# Nanobody binding at an acidic helical site on a DUF4911 protein

The target, a bacterial DUF4911 domain-containing protein, presents a site that mixes charged, polar and greasy surfaces. Aspartate and glutamate side chains line a helical stretch that also carries a glutamine and leucines, and a neighbouring loop adds a tyrosine, an aspartate and another leucine. A binder has to cover the nonpolar parts while compensating the polar groups for the water they lose.

Target sequence: MSPSHEKGTAFESSVIAIPPARIAEFKAIIESYDNLATLRTEDPRRHHLRLYFASDQKDTVNQLIESLRERFEIRRLL

Starting nanobody (VHH): QVQLVESGGGLVQAGGSLRLSCAASGYTSSTLSMGWYRQAPGKERELVAGIDSFLGRTYYADSVKGRFTISRDNAKNTVYLQMNSLKPEDTAVYYCAALKLSRRPKLYWGQGTQVTVSS

A model of the two together, with the target as the first chain:
């Protein structure tokens, strides 16, 4: 049995696309919050980003994303 | 602490309309947005409509676009959800939520109001 398979906090992720010119500002906003979500590049050529978050933060993250959706032209992919 | 009180739920026939209200008290100026969620039996809760406090920009889930309208009375910290052309699949408990923005963003939830759409 591998010890690395034991799980502490359940995590989920969401994939979004943002125009390249807006990614840095979006990342700065997301990273300004304590322990809310981690942003990673999913596909740098298509400008797809992956947000990771604890399952108990799902609704908070989703509502924040929708509040920013029009401002950052966010498209949900997954 | 923010307190949210929903009203306006009930039983309505398909094709009918309902208007939900959500009044916030204990509100601070750090509230970023308010939204309506719904949860049908056996399903996960989903964000149905939202409105931000900054420019009043709105969001709607695809399943309700064109039928539901969210609006806000900023002076009263109250949001409304006008639900038209209701369908049986809109049957759910509807919850109001406020996103308080700080270094640790948090959603505050109402107790929910039942909406039942009969065919």
């Amino acid at each position: 049995m591998s010890p690395s398979h034991e799980k502490g906090t359940a995590f989920e992720s969401s994939v979004i696309a943002i125009p390249p010119a807006r990614i840095a500002e979006f990342k700065a906003i997301i990273e300004s919050y304590d322990n809310l979500a981690t942003l990673r590049t999913e596909d740098p050529r298509r400008h797809h980003l992956r947000l990771y978050f604890a399952s108990d933060q799902k609704d908070t993250v989703n509502q924040l994303i929708e509040s920013l959706r029009e401002r950052f032209e966010i498209r949900r992919l997954l | 602490q923010v307190q949210l009180v929903e009203s306006g739920g009930g039983l309505v026939q398909a094709g009918g309309s309902l208007r939900l209200s959500c009044a916030a008290s204990g509100y601070t100026s750090s509230t970023l947005s308010m939204g309506w969620y719904r949860q049908a039996p056996g399903k996960e809760r989903e964000l149905v409509a939202g409105i931000d406090s900054f420019l009043g920009r709105t969001y709607y889930a695809d399943s309700v676009k064109g039928r539901f309208t969210i609006s806000r009375d900023n002076a009263k910290n109250t949001v409304y959800l006008q639900m038209n052309s209701l369908k049986p699949e809109d049957t759910a408990v509807y919850y109001c939520a406020a996103l308080k923005l700080s270094r640790r963003p948090k959603l505050y939830w109402g107790q929910g109001t039942q909406v039942t759409v009969s065919s």

The structures, and whether each change helps or harms binding, are computed predictions that no measurement has confirmed. Residues are numbered sequentially along each chain, without an antibody numbering scheme. Each variant is made from the running best and compared with it.

## The helix face and the adjoining loop

With S33D+Y59N, the modelled interface deteriorates. In the starting design, binder S33 in CDR1 hydrogen-bonds to target Q63 and S67, and binder Y59 in CDR2 rests against target E66. The variant cannot be placed reliably on the target, so its contacts are unknown. An added negative charge near an acidic helix and the loss of an aromatic ring are both plausible costs, but this pair does not separate them.

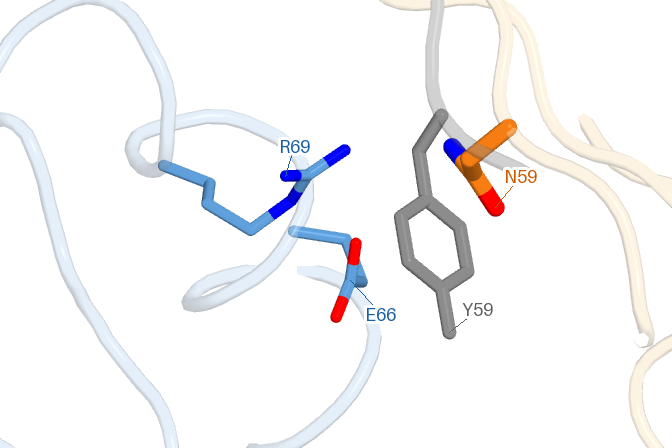
Y59N near target E66 and R69, with the old side chain in gray, the new one in orange and target residues in blue. Throughout, dashed lines are the polar contacts of just the one model drawn; the discussion ignores those that don't recur across predictions.

P105A leaves the modelled interface about the same. The CDR3 proline lies against target Y33, and the alanine touches both Y33 and L36 in that loop, while binder L47 gains contact with target Q63. The extra packing brings no clear benefit, and the starting design remains the running best.

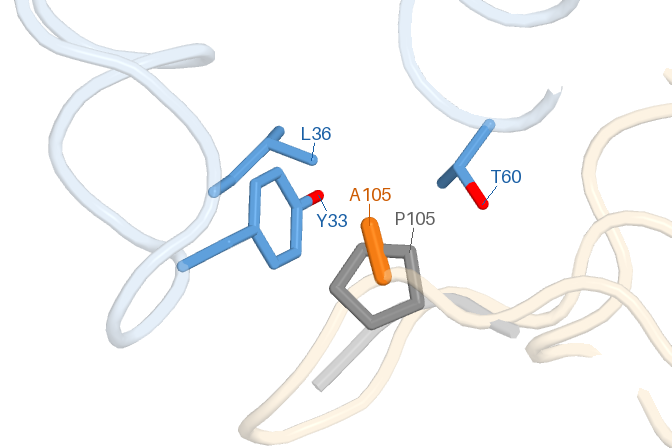
P105A with target Y33, L36 and T60.

## CDR1 beside the helix

After L32Y, the modelled interface is essentially unchanged. The binder's leucine only grazes target L64 and S67, and the tyrosine finds no lasting contact at all. Neighbouring binder S33 also loses a hydrogen bond to target Q63. The larger ring goes unused in this model, and the change is not kept.

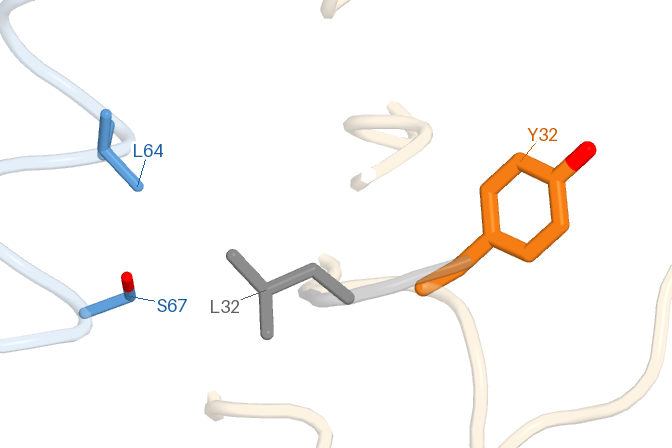
L32Y with target L64 and S67.

M34I improves the modelled interface and becomes the running best. Methionine and isoleucine alike make only marginal contact with target Q63, and the gains appear elsewhere: binder R57 forms a salt bridge with target E70, and the backbone of binder A97 hydrogen-bonds to target Q63. This position usually points into the nanobody core, so the stiffer, β-branched isoleucine may act by adjusting how the surrounding residues meet the helix.

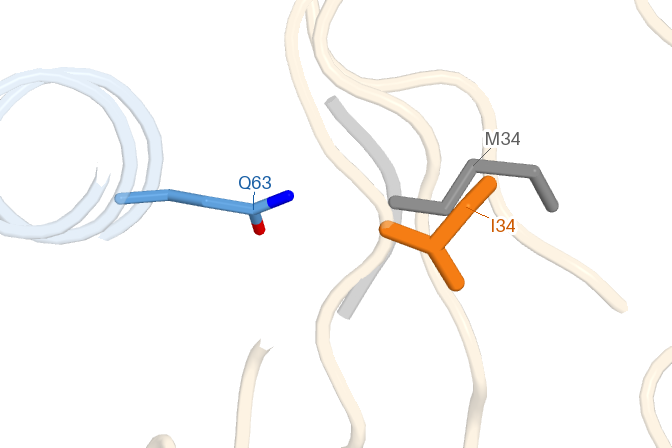
M34I with target Q63.

## CDR3 between the helix and the loop

The modelled interface deteriorates under A98L+R103M. Binder A98 brushes target Q63, whereas leucine there has no consistent partner on the target. Methionine at binder position 103 keeps the main-chain hydrogen bond to target D34, but binder R104 stops packing against D34, and binder S33 loses its backbone hydrogen bond to target Q63. Either the added bulk or the missing arginine could be responsible, and neither change is carried forward.

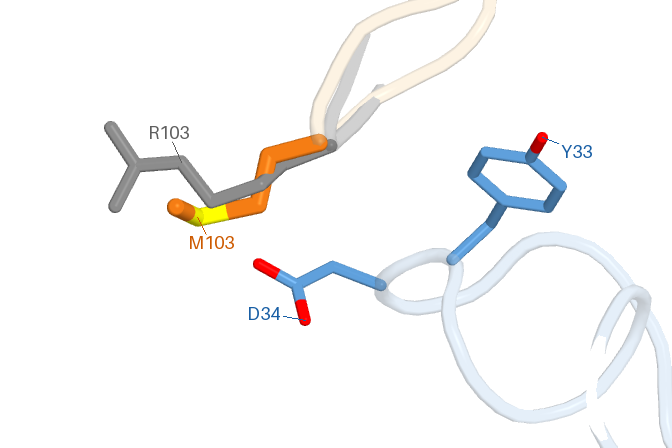
R103M with target Y33 and D34.

With L99Y, the modelled interface deteriorates sharply. Binder L99 sits against target Q63 and L64, in the middle of the site, and the tyrosine variant yields no trustworthy bound arrangement. A likely reading is that a space suited to leucine cannot take a longer, rigid ring tipped with a hydroxyl.

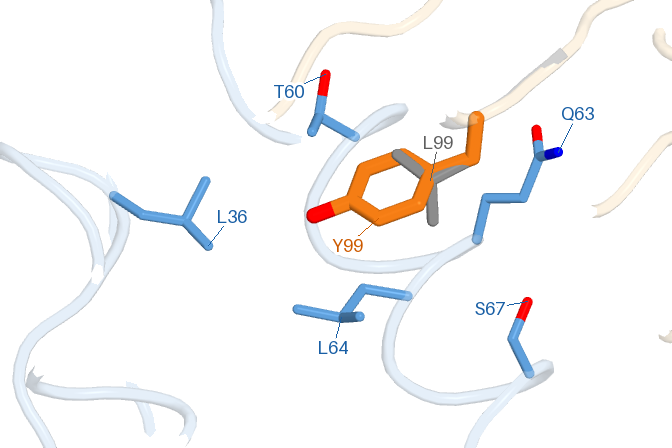
L99Y, laid onto the earlier design's pose, with target L36, T60, Q63, L64 and S67.

R103A on its own makes the modelled interface deteriorate. The hydrogen bond between this residue's backbone and that of target D34 survives, and binder L47 even gains contact with target Q63, so the contacts do not explain the result. One possibility is that the arginine's long, charged side chain is attracted to D34 even without a steady salt bridge.

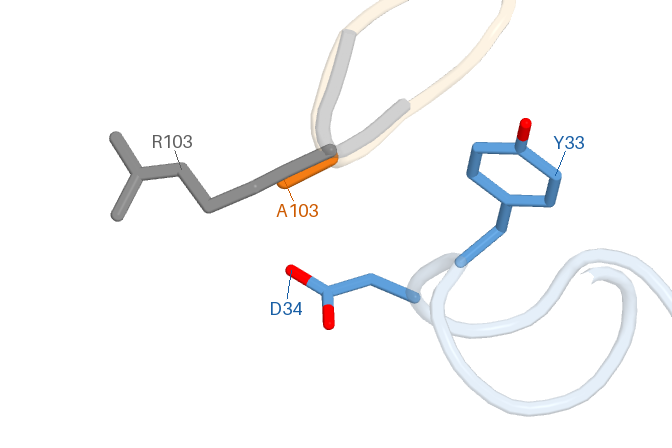
R103A with target Y33 and D34.

At the next position, R104S makes little difference to the modelled interface. The binder's arginine lies against target D34 and forms a salt bridge with it, while serine hardly reaches it. Exposed salt bridges often return little more than the cost of removing water from their charges, which may be the case here. The M34I design stays the running best.

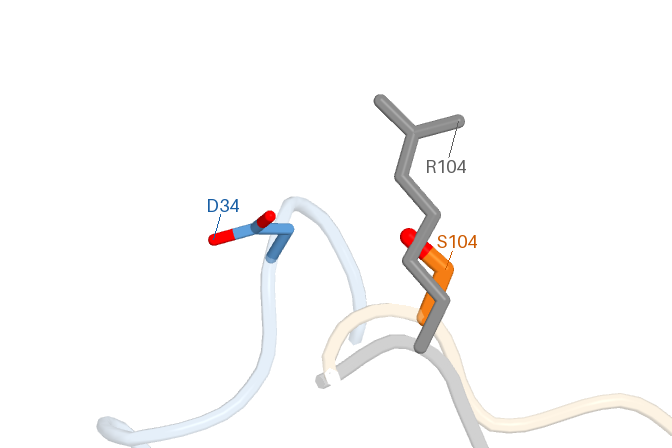
R104S with target D34.

## CDR2 and the helix glutamates

Y59E+R103N causes a large deterioration of the modelled interface. Beforehand, binder Y59 covers target E66 and binder R103 bonds through its backbone to target D34. Afterwards there is no dependable model of the complex. The pair adds a negative charge and removes a positive one opposite an acidic surface, which suggests an electrostatic penalty, though each change's share is unknown.

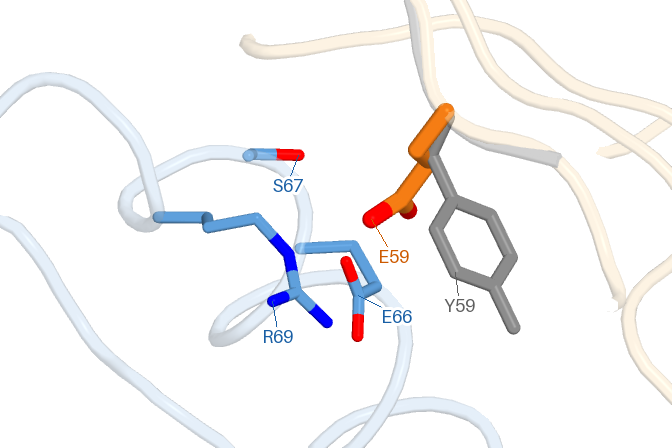
Y59E, laid onto the earlier design's pose, with target E66, S67 and R69.

When Y59D is made alone, the modelled interface again deteriorates severely, and the binder's placement is too uncertain to give contacts. This time the loss belongs to binder position 59. Aspartate removes the ring that lies on target E66 and probably puts one carboxylate next to another. Lost packing combined with repulsion would also fit the glutamate variant, as well as the milder decline of the variant carrying neutral asparagine.

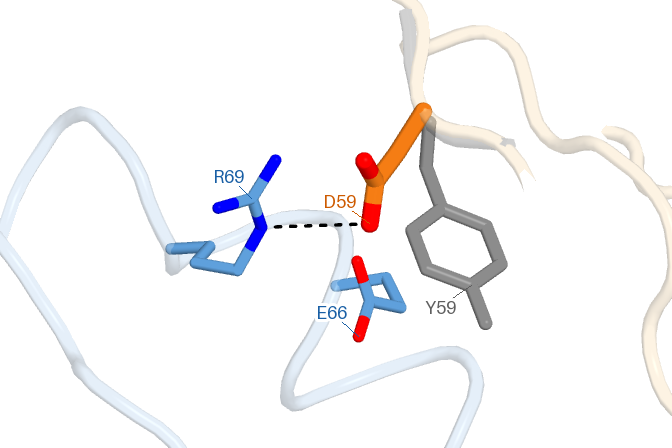
Y59D with target E66 and R69.

## CDR1 and CDR3 around the helix centre

L32Y, now made on the M34I design, improves the modelled interface and is carried forward. In this background the binder's leucine already rests on target S67, and the tyrosine extends that contact to target L64. The same change is neutral in the starting design, and M34I is the only sequence difference between the two backgrounds. The isoleucine therefore seems to position CDR1 so that the broader ring can lie on the helix.

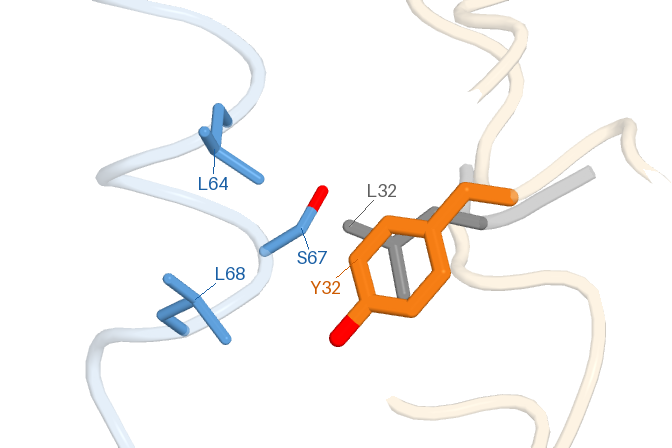
L32Y with target L64, S67 and L68.

Under S33N+A97G, the modelled interface deteriorates. Binder S33 hydrogen-bonds to target Q63 and S67, with its backbone also engaging Q63, whereas asparagine only skims Q63. Glycine at binder position 97 loses the backbone bond that alanine makes to the same glutamine. The packing shifts too: binder Y32 leaves target L64 and S67, and binder L99 trades target L64 for T60. New contacts from binder L47 to target Q63 and from binder L101 to target Y33 do not compensate. The polar network appears to need precise geometry, which either a longer side chain or a more flexible backbone could disturb.

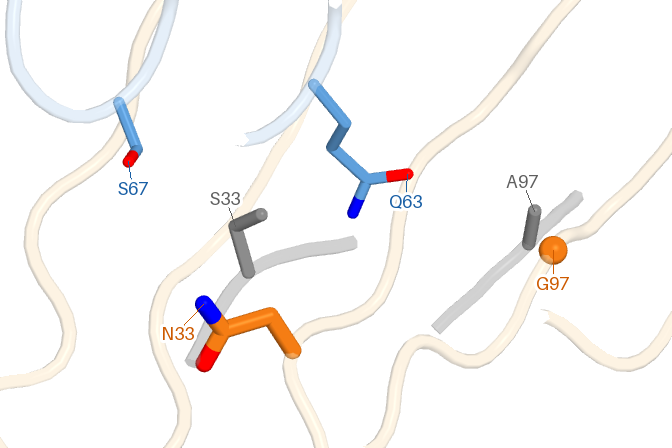
S33N+A97G with target Q63 and S67.

The modelled interface improves with T31I+P105A, and both changes enter the running best. Binder position 31 has no persistent target contact as either threonine or isoleucine. Binder A105 again touches target L36 as well as Y33, and binder L101 now settles against target Y33 and L64, bridging loop and helix. Fuller coverage of this nonpolar patch may explain the gain. Neither change can take the credit alone, since P105A by itself is neutral in an earlier background and T31I is not tested separately.

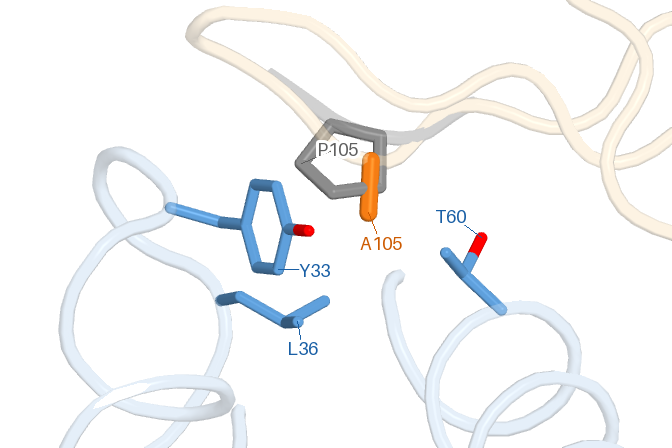
P105A beside target Y33, L36 and T60.

## CDR2 and CDR3 at the rim

K106R leaves the modelled interface about level. Lysine and arginine at this CDR3 position both make only glancing contact with target T60. The swap preserves the charge and creates no new interaction, and it is not kept.

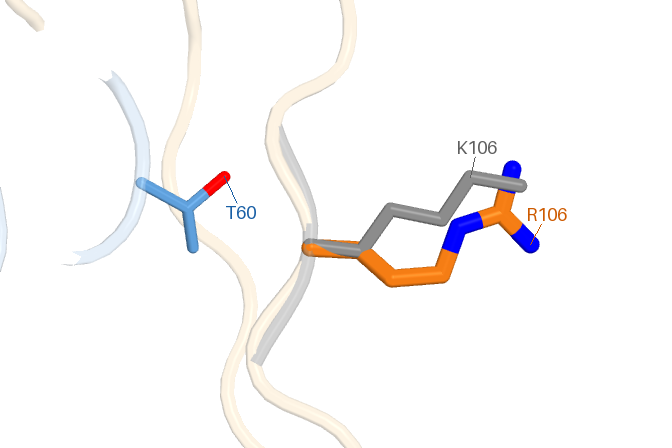
K106R with target T60.

With L55G, the modelled interface also holds steady. Neither leucine nor glycine at this CDR2 position stays in contact with the target, which fits the small consequence of removing the side chain. The running best is unchanged.

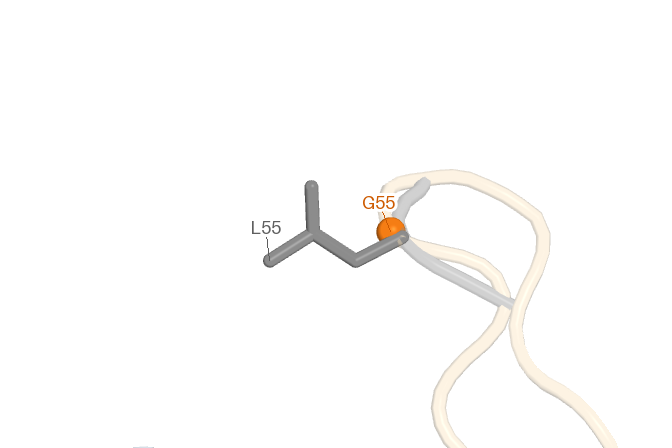
L55G, with no target residue close enough to be drawn.

Y59L+R103K makes the modelled interface deteriorate. Leucine at binder position 59 still lies against target E66. In the running best, binder R103 has both its backbone hydrogen bond and a salt bridge to target D34, but lysine keeps neither and only brushes target S32, Y33 and D34. Binder Y37 also loses its hydrogen bond to the backbone of target D59. This suggests that positive charge alone cannot replace the arginine, although the missing aromatic ring may contribute as well.

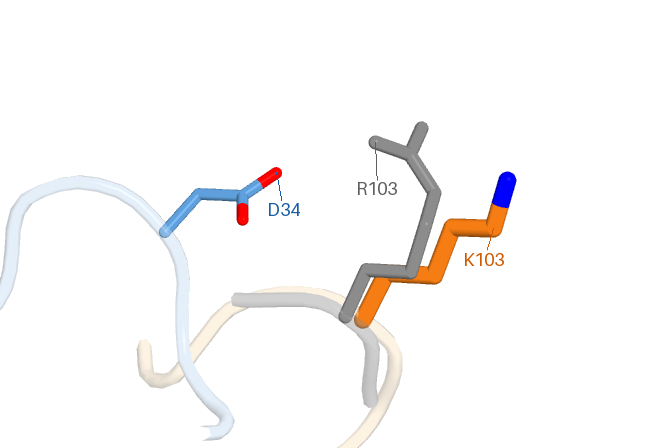
R103K with target D34.

## The whole interface

The overall best design carries T31I+L32Y+M34I+P105A. Its modelled interface is greatly improved over the start, and the predicted arrangement is of moderate confidence.

Final sequence: QVQLVESGGGLVQAGGSLRLSCAASGYTSSIYSIGWYRQAPGKERELVAGIDSFLGRTYYADSVKGRFTISRDNAKNTVYLQMNSLKPEDTAVYYCAALKLSRRAKLYWGQGTQVTVSS

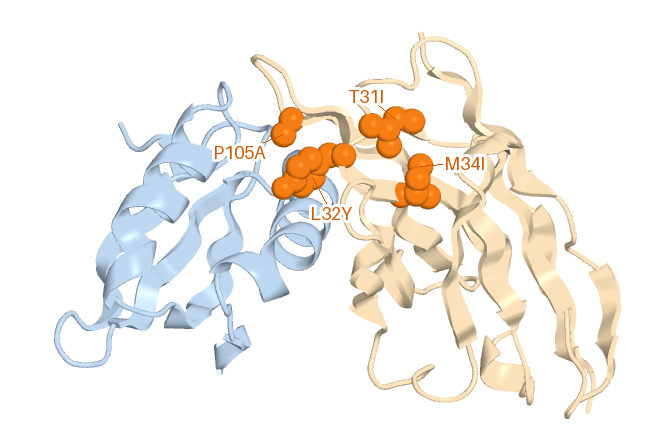
The whole final complex, with the target in pale blue, the binder in pale orange and the side chains that differ from the start as orange spheres.

The predictions favor a binder that surrounds target Q63 with hydrogen bonds and close packing. Binder S33, Y37 and the backbone of A97 supply the bonds, and binder L47, L99 and L107 supply the packing. Beside this centre, binder L101 and a small A105 cover the patch formed by target Y33, L36 and L64. Tyrosine at binder position 32 is favored once isoleucine occupies position 34, and in the final model it rests on target S67 and L68. Binder I31 accompanies A105 without a direct contact of its own.

Around the centre, the models pair opposite charges: binder R45 with target D59, binder R57 with target E70, binder R103 with target D34, and binder E44 with target K58. Aromatic rings also lie against the acids, with binder Y59 on target E66 and binder W109 on target D59. Of these residues, only Y59 and R103 are varied, and the predictions favor keeping both. Binder positions 55, 104 and 106 tolerate the changes tried.

The predictions most strongly disfavor an acidic side chain at binder position 59 and a bulky tyrosine in place of binder L99. They also argue against removing the arginine at binder position 103, or replacing binder S33 and A97 together in a way that breaks their hydrogen bonds to target Q63.